Side-chain swaps in a minibinder against an ABC transporter ATP-binding protein

The target was the ATP-binding protein of an ABC transporter, or a domain of it.

Target sequence: MKVDVLRSKIGIVNQESILFNGTVAENISFGKPDATREEIIEAAKIANAHKFIEELENGYDTQIGERGNKLSGGQKQRVSIARAILKNPDILILDEATSALDTESEKLVQEALNKLMADRTSLVIAHRLSTIRNADEIIVLSKGEIIERGTHEALLSKGGTYAYLSSLQGIS

Starting binder sequence: MSEEELEELENEYFFIVINRPPDETEESEEGLEILREAIDELDIEFTGPPELNTSAEIFQFATNFIRERMEEEEEEEEQ

Structure prediction before any mutation:
Amino acid sequence: MKVDVLRSKIGIVNQESILFNGTVAENISFGKPDATREEIIEAAKIANAHKFIEELENGYDTQIGERGNKLSGGQKQRVSIARAILKNPDILILDEATSALDTESEKLVQEALNKLMADRTSLVIAHRLSTIRNADEIIVLSKGEIIERGTHEALLSKGGTYAYLSSLQGIS
Amino acid sequence: MSEEELEELENEYFFIVINRPPDETEESEEGLEILREAIDELDIEFTGPPELNTSAEIFQFATNFIRERMEEEEEEEEQ
Repeated sequence: MKVDVLRSKIGIVNQESILFNGTVAENISFGKPDATREEIIEAAKIANAHKFIEELENGYDTQIGERGNKLSGGQKQRVSIARAILKNPDILILDEATSALDTESEKLVQEALNKLMADRTSLVIAHRLSTIRNADEIIVLSKGEIIERGTHEALLSKGGTYAYLSSLQGIS
Repeated sequence: MSEEELEELENEYFFIVINRPPDETEESEEGLEILREAIDELDIEFTGPPELNTSAEIFQFATNFIRERMEEEEEEEEQ
């Protein structure tokens, strides 16, 4: 009851996306069980999932879940992103862990994540600086320690670890 | 620096990035406050021997803290 309401306000996306037994539609609507098919399709479009879902034998009614073997890692991740979009959470928590996705899947996933984050407060755990947004705060961790925190501009001005890593990756 | 050396350096560091939406609302400001509290709590956890060393451990800690904090907010609103 209270836990269920609270969980609906938090969206979690990580690389090890968990898909449960059920259809694609049921997986996407997990956080909003009374969602219409139109809402499910719209969330999937935003997540760059609609096209591959339509190519499945049964479209949105295709069974997926424990075996998850019908979907690639990038497809699973985009279904998970669609789930988060449909849930429409107040807070997003994302783990941008390294993945073995091919370049095309990685691009589709990144585009979907960018759309998911665009209008929402989020916490992102990242290993690369290749995509920096107008971050409110950046926290640099090394060996389990927070060694720097601040805005992009403040950390660049300090000339510390963040500034060094940013120069190595070509981020200004 | 070689590509391998760069990858080893990047594996040694990771980042937590807090983002806000372009339009500030009361809900987004409350969300930011909760996220900053999670970071402050992580900072406290790091003052002793390191207990949270991987991004997965930090992700789980942050998720649990944020969930618990929002649960407290819900209870206060019902009273």

All structures and effects on binding were computed rather than measured.

1. Introduced into the starting binder, R20F/P21A was a setback for predicted binding. Binder loop residue R20 had formed a salt bridge with target D136, which phenylalanine still touched but could not pair with by charge. A21 stayed against target R120 and T121 but lost proline's contact with D119. Either loss may have mattered. The starting binder remained the reference, the best design so far.

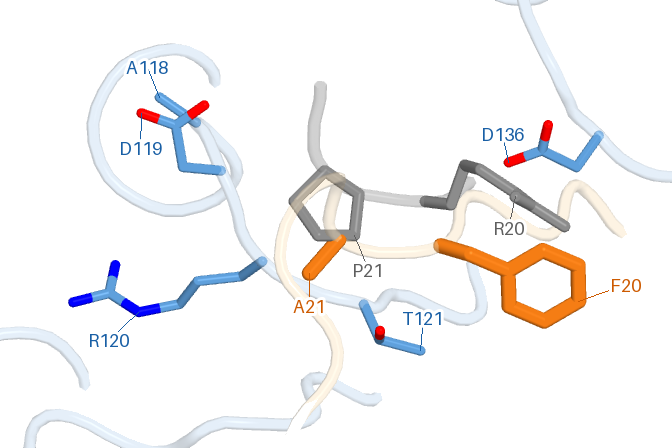
R20F/P21A near target D119, R120, T121 and D136, with old side chains gray, new ones orange and target residues blue. Throughout, dashed lines are the polar contacts of just the one model drawn; the discussion ignores those that don't recur across predictions.

2. The swaps F14I/V17G/G31N improved predicted affinity for the target. In the binder's strand, I14 and G17 shed side-chain contacts but kept their backbone hydrogen bonds to target L141 and V124, respectively. In helix 2, N31 rested against target I91 and T121, which glycine had scarcely reached. No swap could be credited alone, though the lost bulk appeared dispensable. This design became the reference.

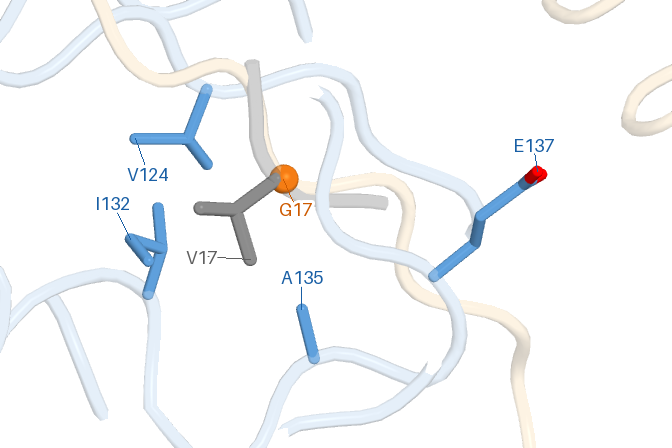
V17G beside target V124, I132, A135 and E137.

3. With E12K/F15A/I18W/I58Y made, modelled recognition of the target deteriorated sharply. Binder strand residue F15 had lain among target L129, I132, V140 and L165, whereas alanine kept only the backbone bond to target A126, probably leaving a hydrophobic hollow. W18 lost target L123, Y58 in helix 3 moved from target I125 to L141 and G144, and K12 stayed peripheral. The swaps were discarded.

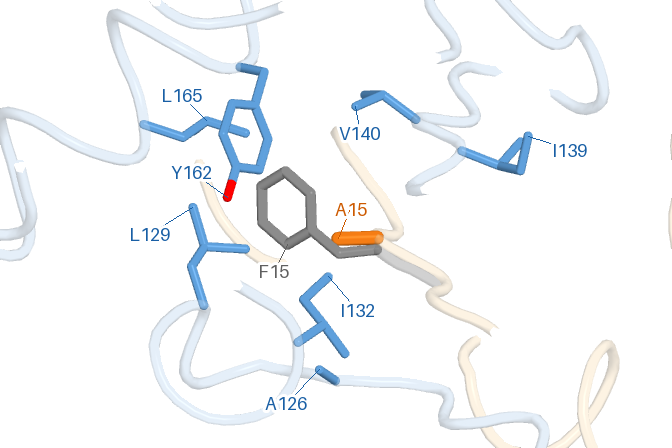
F15A among target A126, L129, I132, V140 and L165.

4. What I14L/F15L/R67K produced was essentially unaltered predicted binding. In the strand, L15 retained target L129, I132 and V140 while losing L165, suggesting that an aliphatic side chain could stand in for the ring. L14 added contact with target I125 and L141, and K67 in helix 3 with target I10, to no net benefit. The reference was unchanged.

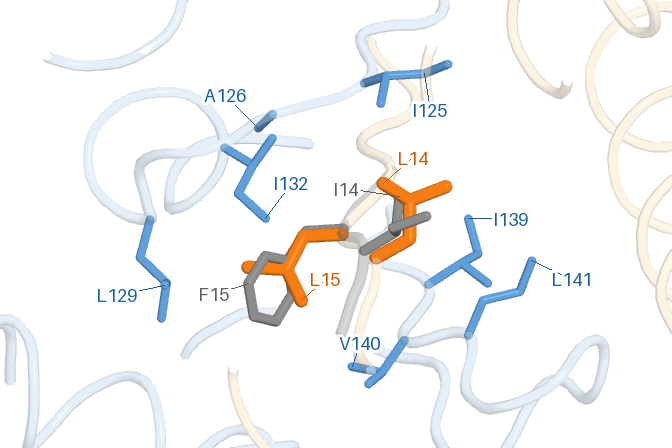
I14L/F15L with target I125, L129, I132, V140 and L141.

5. Introduced into the reference, I16L/G17A was neutral for computed binding. Both strand positions kept their backbone hydrogen bonds. L16 exchanged target L123 for I125 while holding I139 and L141, and the methyl group of A17 reached target I132. The strand seemed to accommodate these modest nonpolar changes, which were not carried forward.

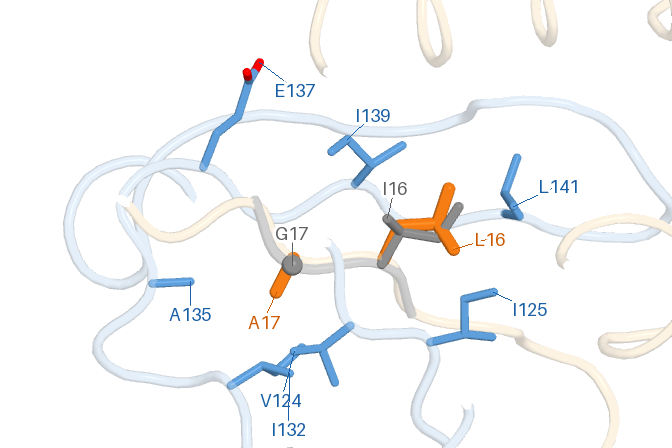
I16L/G17A with target V124, I125, I132, I139 and L141.

6. The set L6V/I16M/I39M/I66W greatly weakened predicted affinity. M16 in the strand and M39 in helix 2 both lost side-chain packing against target I139, and W66 in helix 3 left target I91 and I93 for I10. V6 in helix 1 still met target L168. The compact isoleucines may have fitted this hydrophobic surface better than flexible or bulky replacements, and the reference stood.

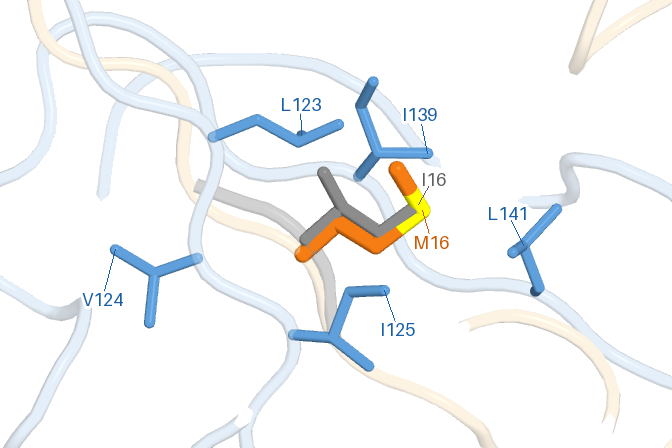
I16M among target L123, I125, I139 and L141.

7. Once E10H/L32I/L35R was made, predicted recognition fell steeply. In helix 2, L35 had lain across target T121, S122 and L123. Arginine hydrogen-bonded to target T121 and touched I91 but left the other two, plausibly because its charge suited this largely nonpolar site poorly. I32 made no lasting contact, and a hydrogen bond from H10 in helix 1 to target Q169 did not rescue the design, which was dropped.

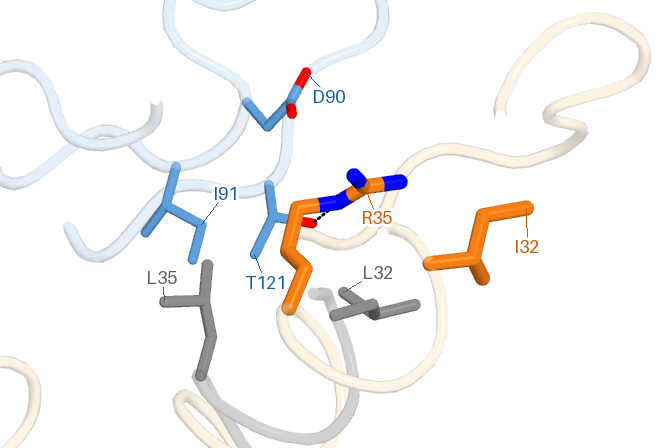
L32I/L35R near target D90, I91 and T121, with the old binder laid onto the new pose.

8. What L6Y/Y13I/D43P yielded was much the same modelled binding. Y6 lost target L168, and P43 in helix 2 lost target I146. In the loop before the strand, I13 preserved tyrosine's contacts with target S142, T161 and L165, trading I147 for V140. The lost contacts were perhaps minor, or offset by gains elsewhere. The reference was retained.

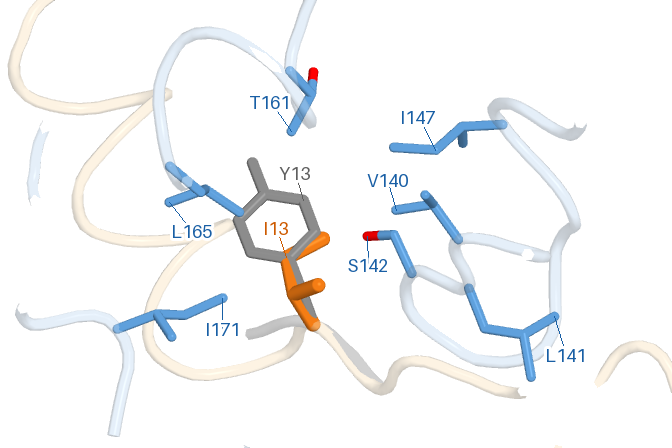
Y13I beside target V140, S142, I147, T161 and L165.

9. Brought into the reference, E10F/F15I/N19K/L32F was an improvement for predicted binding. E10 had only grazed target Q169, whereas F10 lay against target L129, L165 and Q169, possibly covering hydrophobic surface that the smaller I15 left open. I15 held target L129 and V140, and F32 reached target D136. In the strand, K19 lost a side-chain hydrogen bond to target S122 but kept the backbone one. All four swaps entered the reference, their separate effects unresolved.

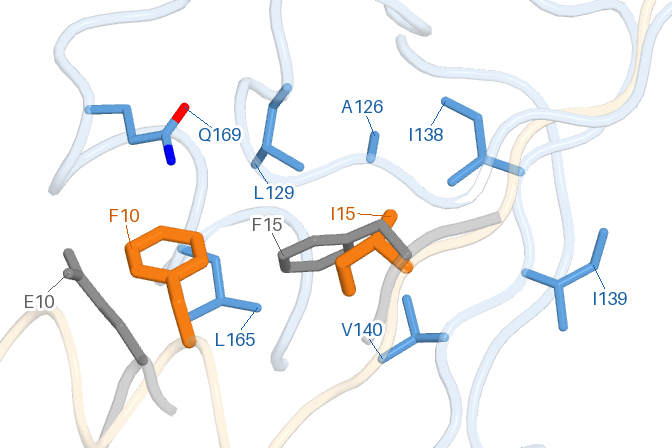
E10F/F15I with target L129, V140, L165 and Q169.

10. The pair F10L/D40E left predicted affinity about as it was. L10 kept only target L165 among the ring's partners, and E40 in helix 2 preserved the salt bridge to target R149. A smaller hydrophobic residue thus seemed adequate at position 10, although a new hydrogen bond from binder S55 to target Q15 may have compensated. Neither swap was kept.

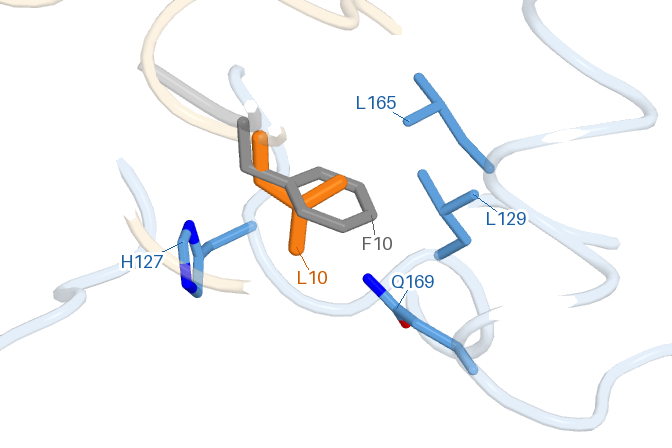
F10L near target H127, L129, L165 and Q169.

11. When E12T/I18K was made, computed recognition deteriorated severely. I18 had touched target L123 and formed backbone bonds with target D136 and E137. K18 bonded instead to target S122 and lay against A135, while T12 in helix 1 met target L165. The pose shifted, with binder Y13 now pairing with target L141, which suggested that the strand had slipped out of register. The reference stood.

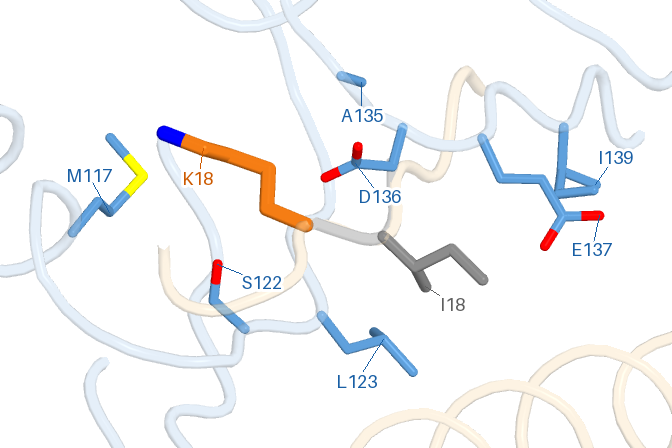
I18K with target S122, L123, A135, D136 and E137.

12. What L6F/F32L produced, as modelled, was no appreciable change in binding. F6 kept target L168 and added Q169, which binder F10 in turn lost, so the rings may merely have traded surface. L32 touched target D136 as phenylalanine had, implying little need for a ring there. The swaps were not adopted.

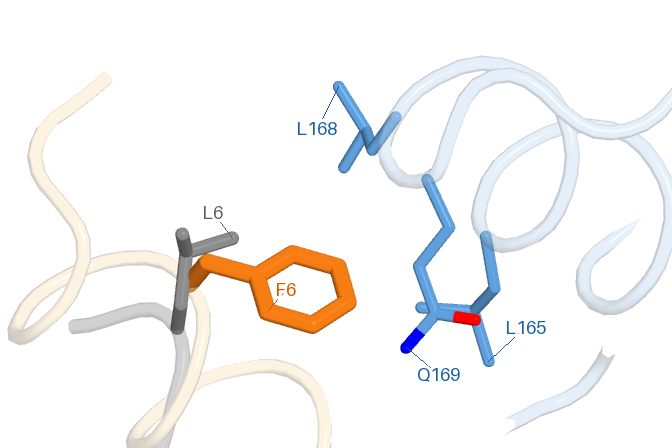
L6F beside target L165, L168 and Q169.

13. Introduced together, F10W/R20Y/R67L was a large setback for predicted binding. W10 kept the same target partners, and L67 added target R7 to I10. Y20, however, lost the salt bridge to target D136, and binder P21, N31 and M-terminal-side neighbours aside, F32 also lost contacts. As in the first design, removing arginine's charge was a plausible cause, though never tested alone. The reference was unchanged.

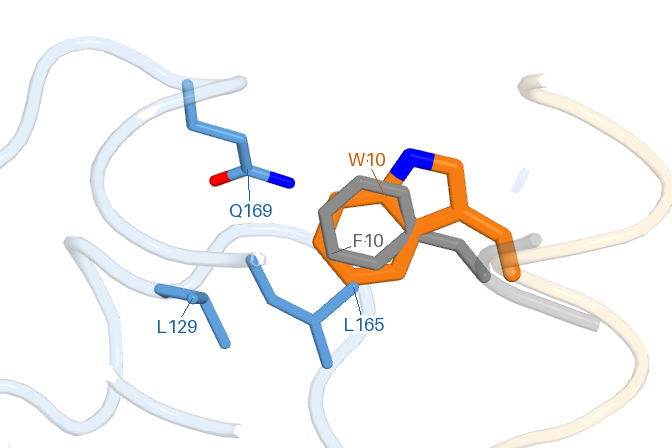
F10W against target L129, L165 and Q169.

14. The pair F32M/F46L raised predicted affinity. Both positions lay in helix 2, where M32 added target T121 to the D136 contact, and L46 settled against target G144, E145 and I146 after phenylalanine had merely brushed G144. The slimmer side chains may have let this helix sit more snugly. Both were carried into the reference.

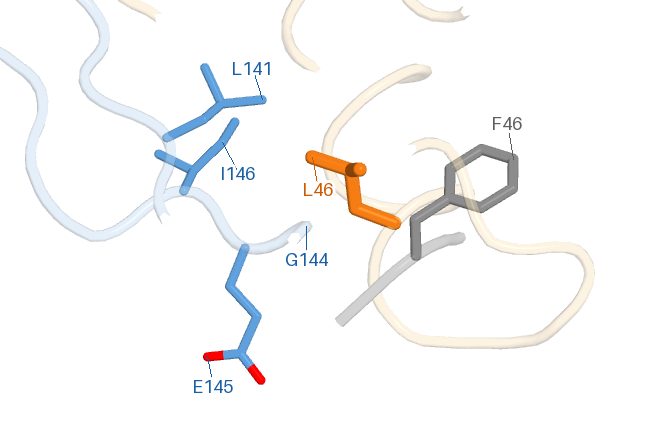
F46L beside target L141, G144, E145 and I146.

15. With P22K/A62L in place, modelled recognition improved. Loop residue K22 formed a backbone hydrogen bond with target A118, perhaps because replacing proline freed the backbone and supplied an amide hydrogen. In helix 3, L62 reached target L123, a hydrophobic residue that alanine had hardly touched. Either gain could have contributed, and this design became the reference.

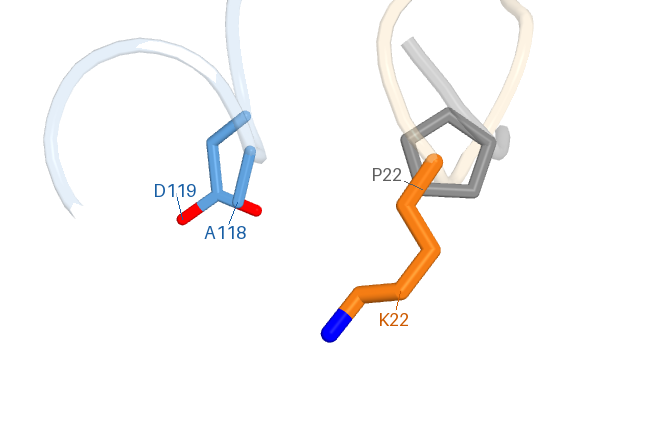
P22K next to target A118 and D119.

16. What E12D/I15L/L42I gave was weaker predicted binding. The local contacts did not explain this: L15 added target V140, I42 in helix 2 engaged target L141, and D12 remained marginal. Elsewhere, binder K19 lost a hydrogen bond to the backbone of target T131, and M32 lost target D136, so the cost may have been indirect. The swaps were discarded.

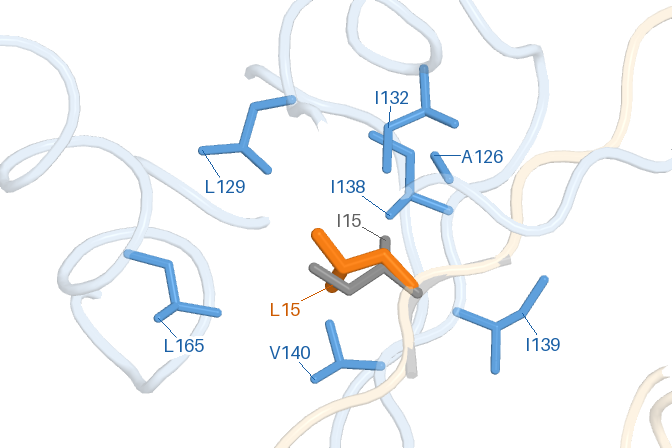
I15L among target A126, L129, I132 and V140.

17. Placed in the reference, I16L/I39F/F59M was a neutral change for predicted binding. In helix 3, M59 kept target N14, I93, L94 and I125 but lost the ring's contacts with I12 and D95. F39 added target L123 and E137, and L16 again traded target L123 for I125. Gains and losses may have cancelled, and the reference was retained.

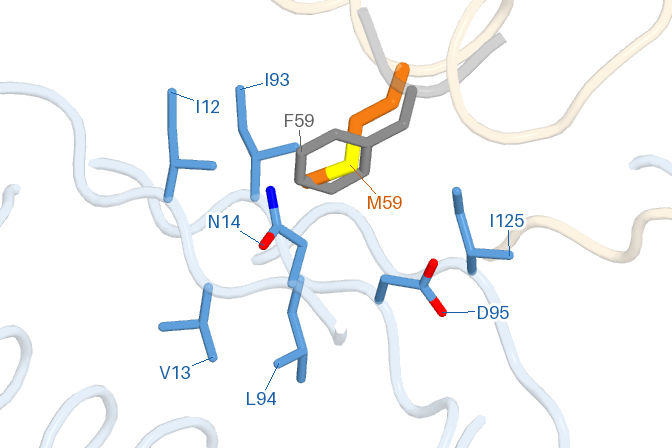
F59M with target I12, N14, I93, L94, D95 and I125.

The best design overall was design 15, predicted to bind far better than the start through a confidently modelled interface. It carried E10F/F14I/F15I/V17G/N19K/P22K/G31N/L32M/F46L/A62L.

Final binder sequence: MSEEELEELFNEYIIIGIKRPKDETEESEENMEILREAIDELDIELTGPPELNTSAEIFQFLTNFIRERMEEEEEEEEQ

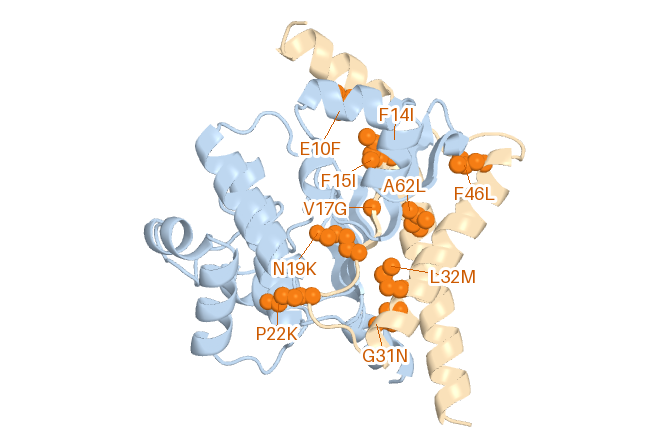
The whole final complex, with the target pale blue, the binder pale orange and side chains that differ from the start as orange spheres.

The predictions favored a binder whose strand, residues 14 to 19, paired by backbone hydrogen bonds with target S122 to A126 on one side and D136 to L141 on the other. Side-chain preferences were inferred from grouped swaps. The strand did best with a substantial hydrophobic residue at 15, facing target L129 and I132, isoleucine or leucine at 16, and isoleucine at 18, while glycine or alanine sufficed at 17. In the following loop, the models favored arginine at 20 opposite target D136, and a residue at 22 able to bond through its backbone to target A118.

Around this core, they favored nonpolar side chains at binder position 10 against target L165, at 35 and 62 against target L123, at 39 against target I139, at 46 beside target G144, and at 59 and 66 against target I93, with N31 and M32 near target T121. The changes to avoid were those that accompanied large predicted losses: alanine at 15, positive charge at 18 or 35, tryptophan at 18 or 66, paired methionines at 16 and 39, and an aromatic ring in place of R20.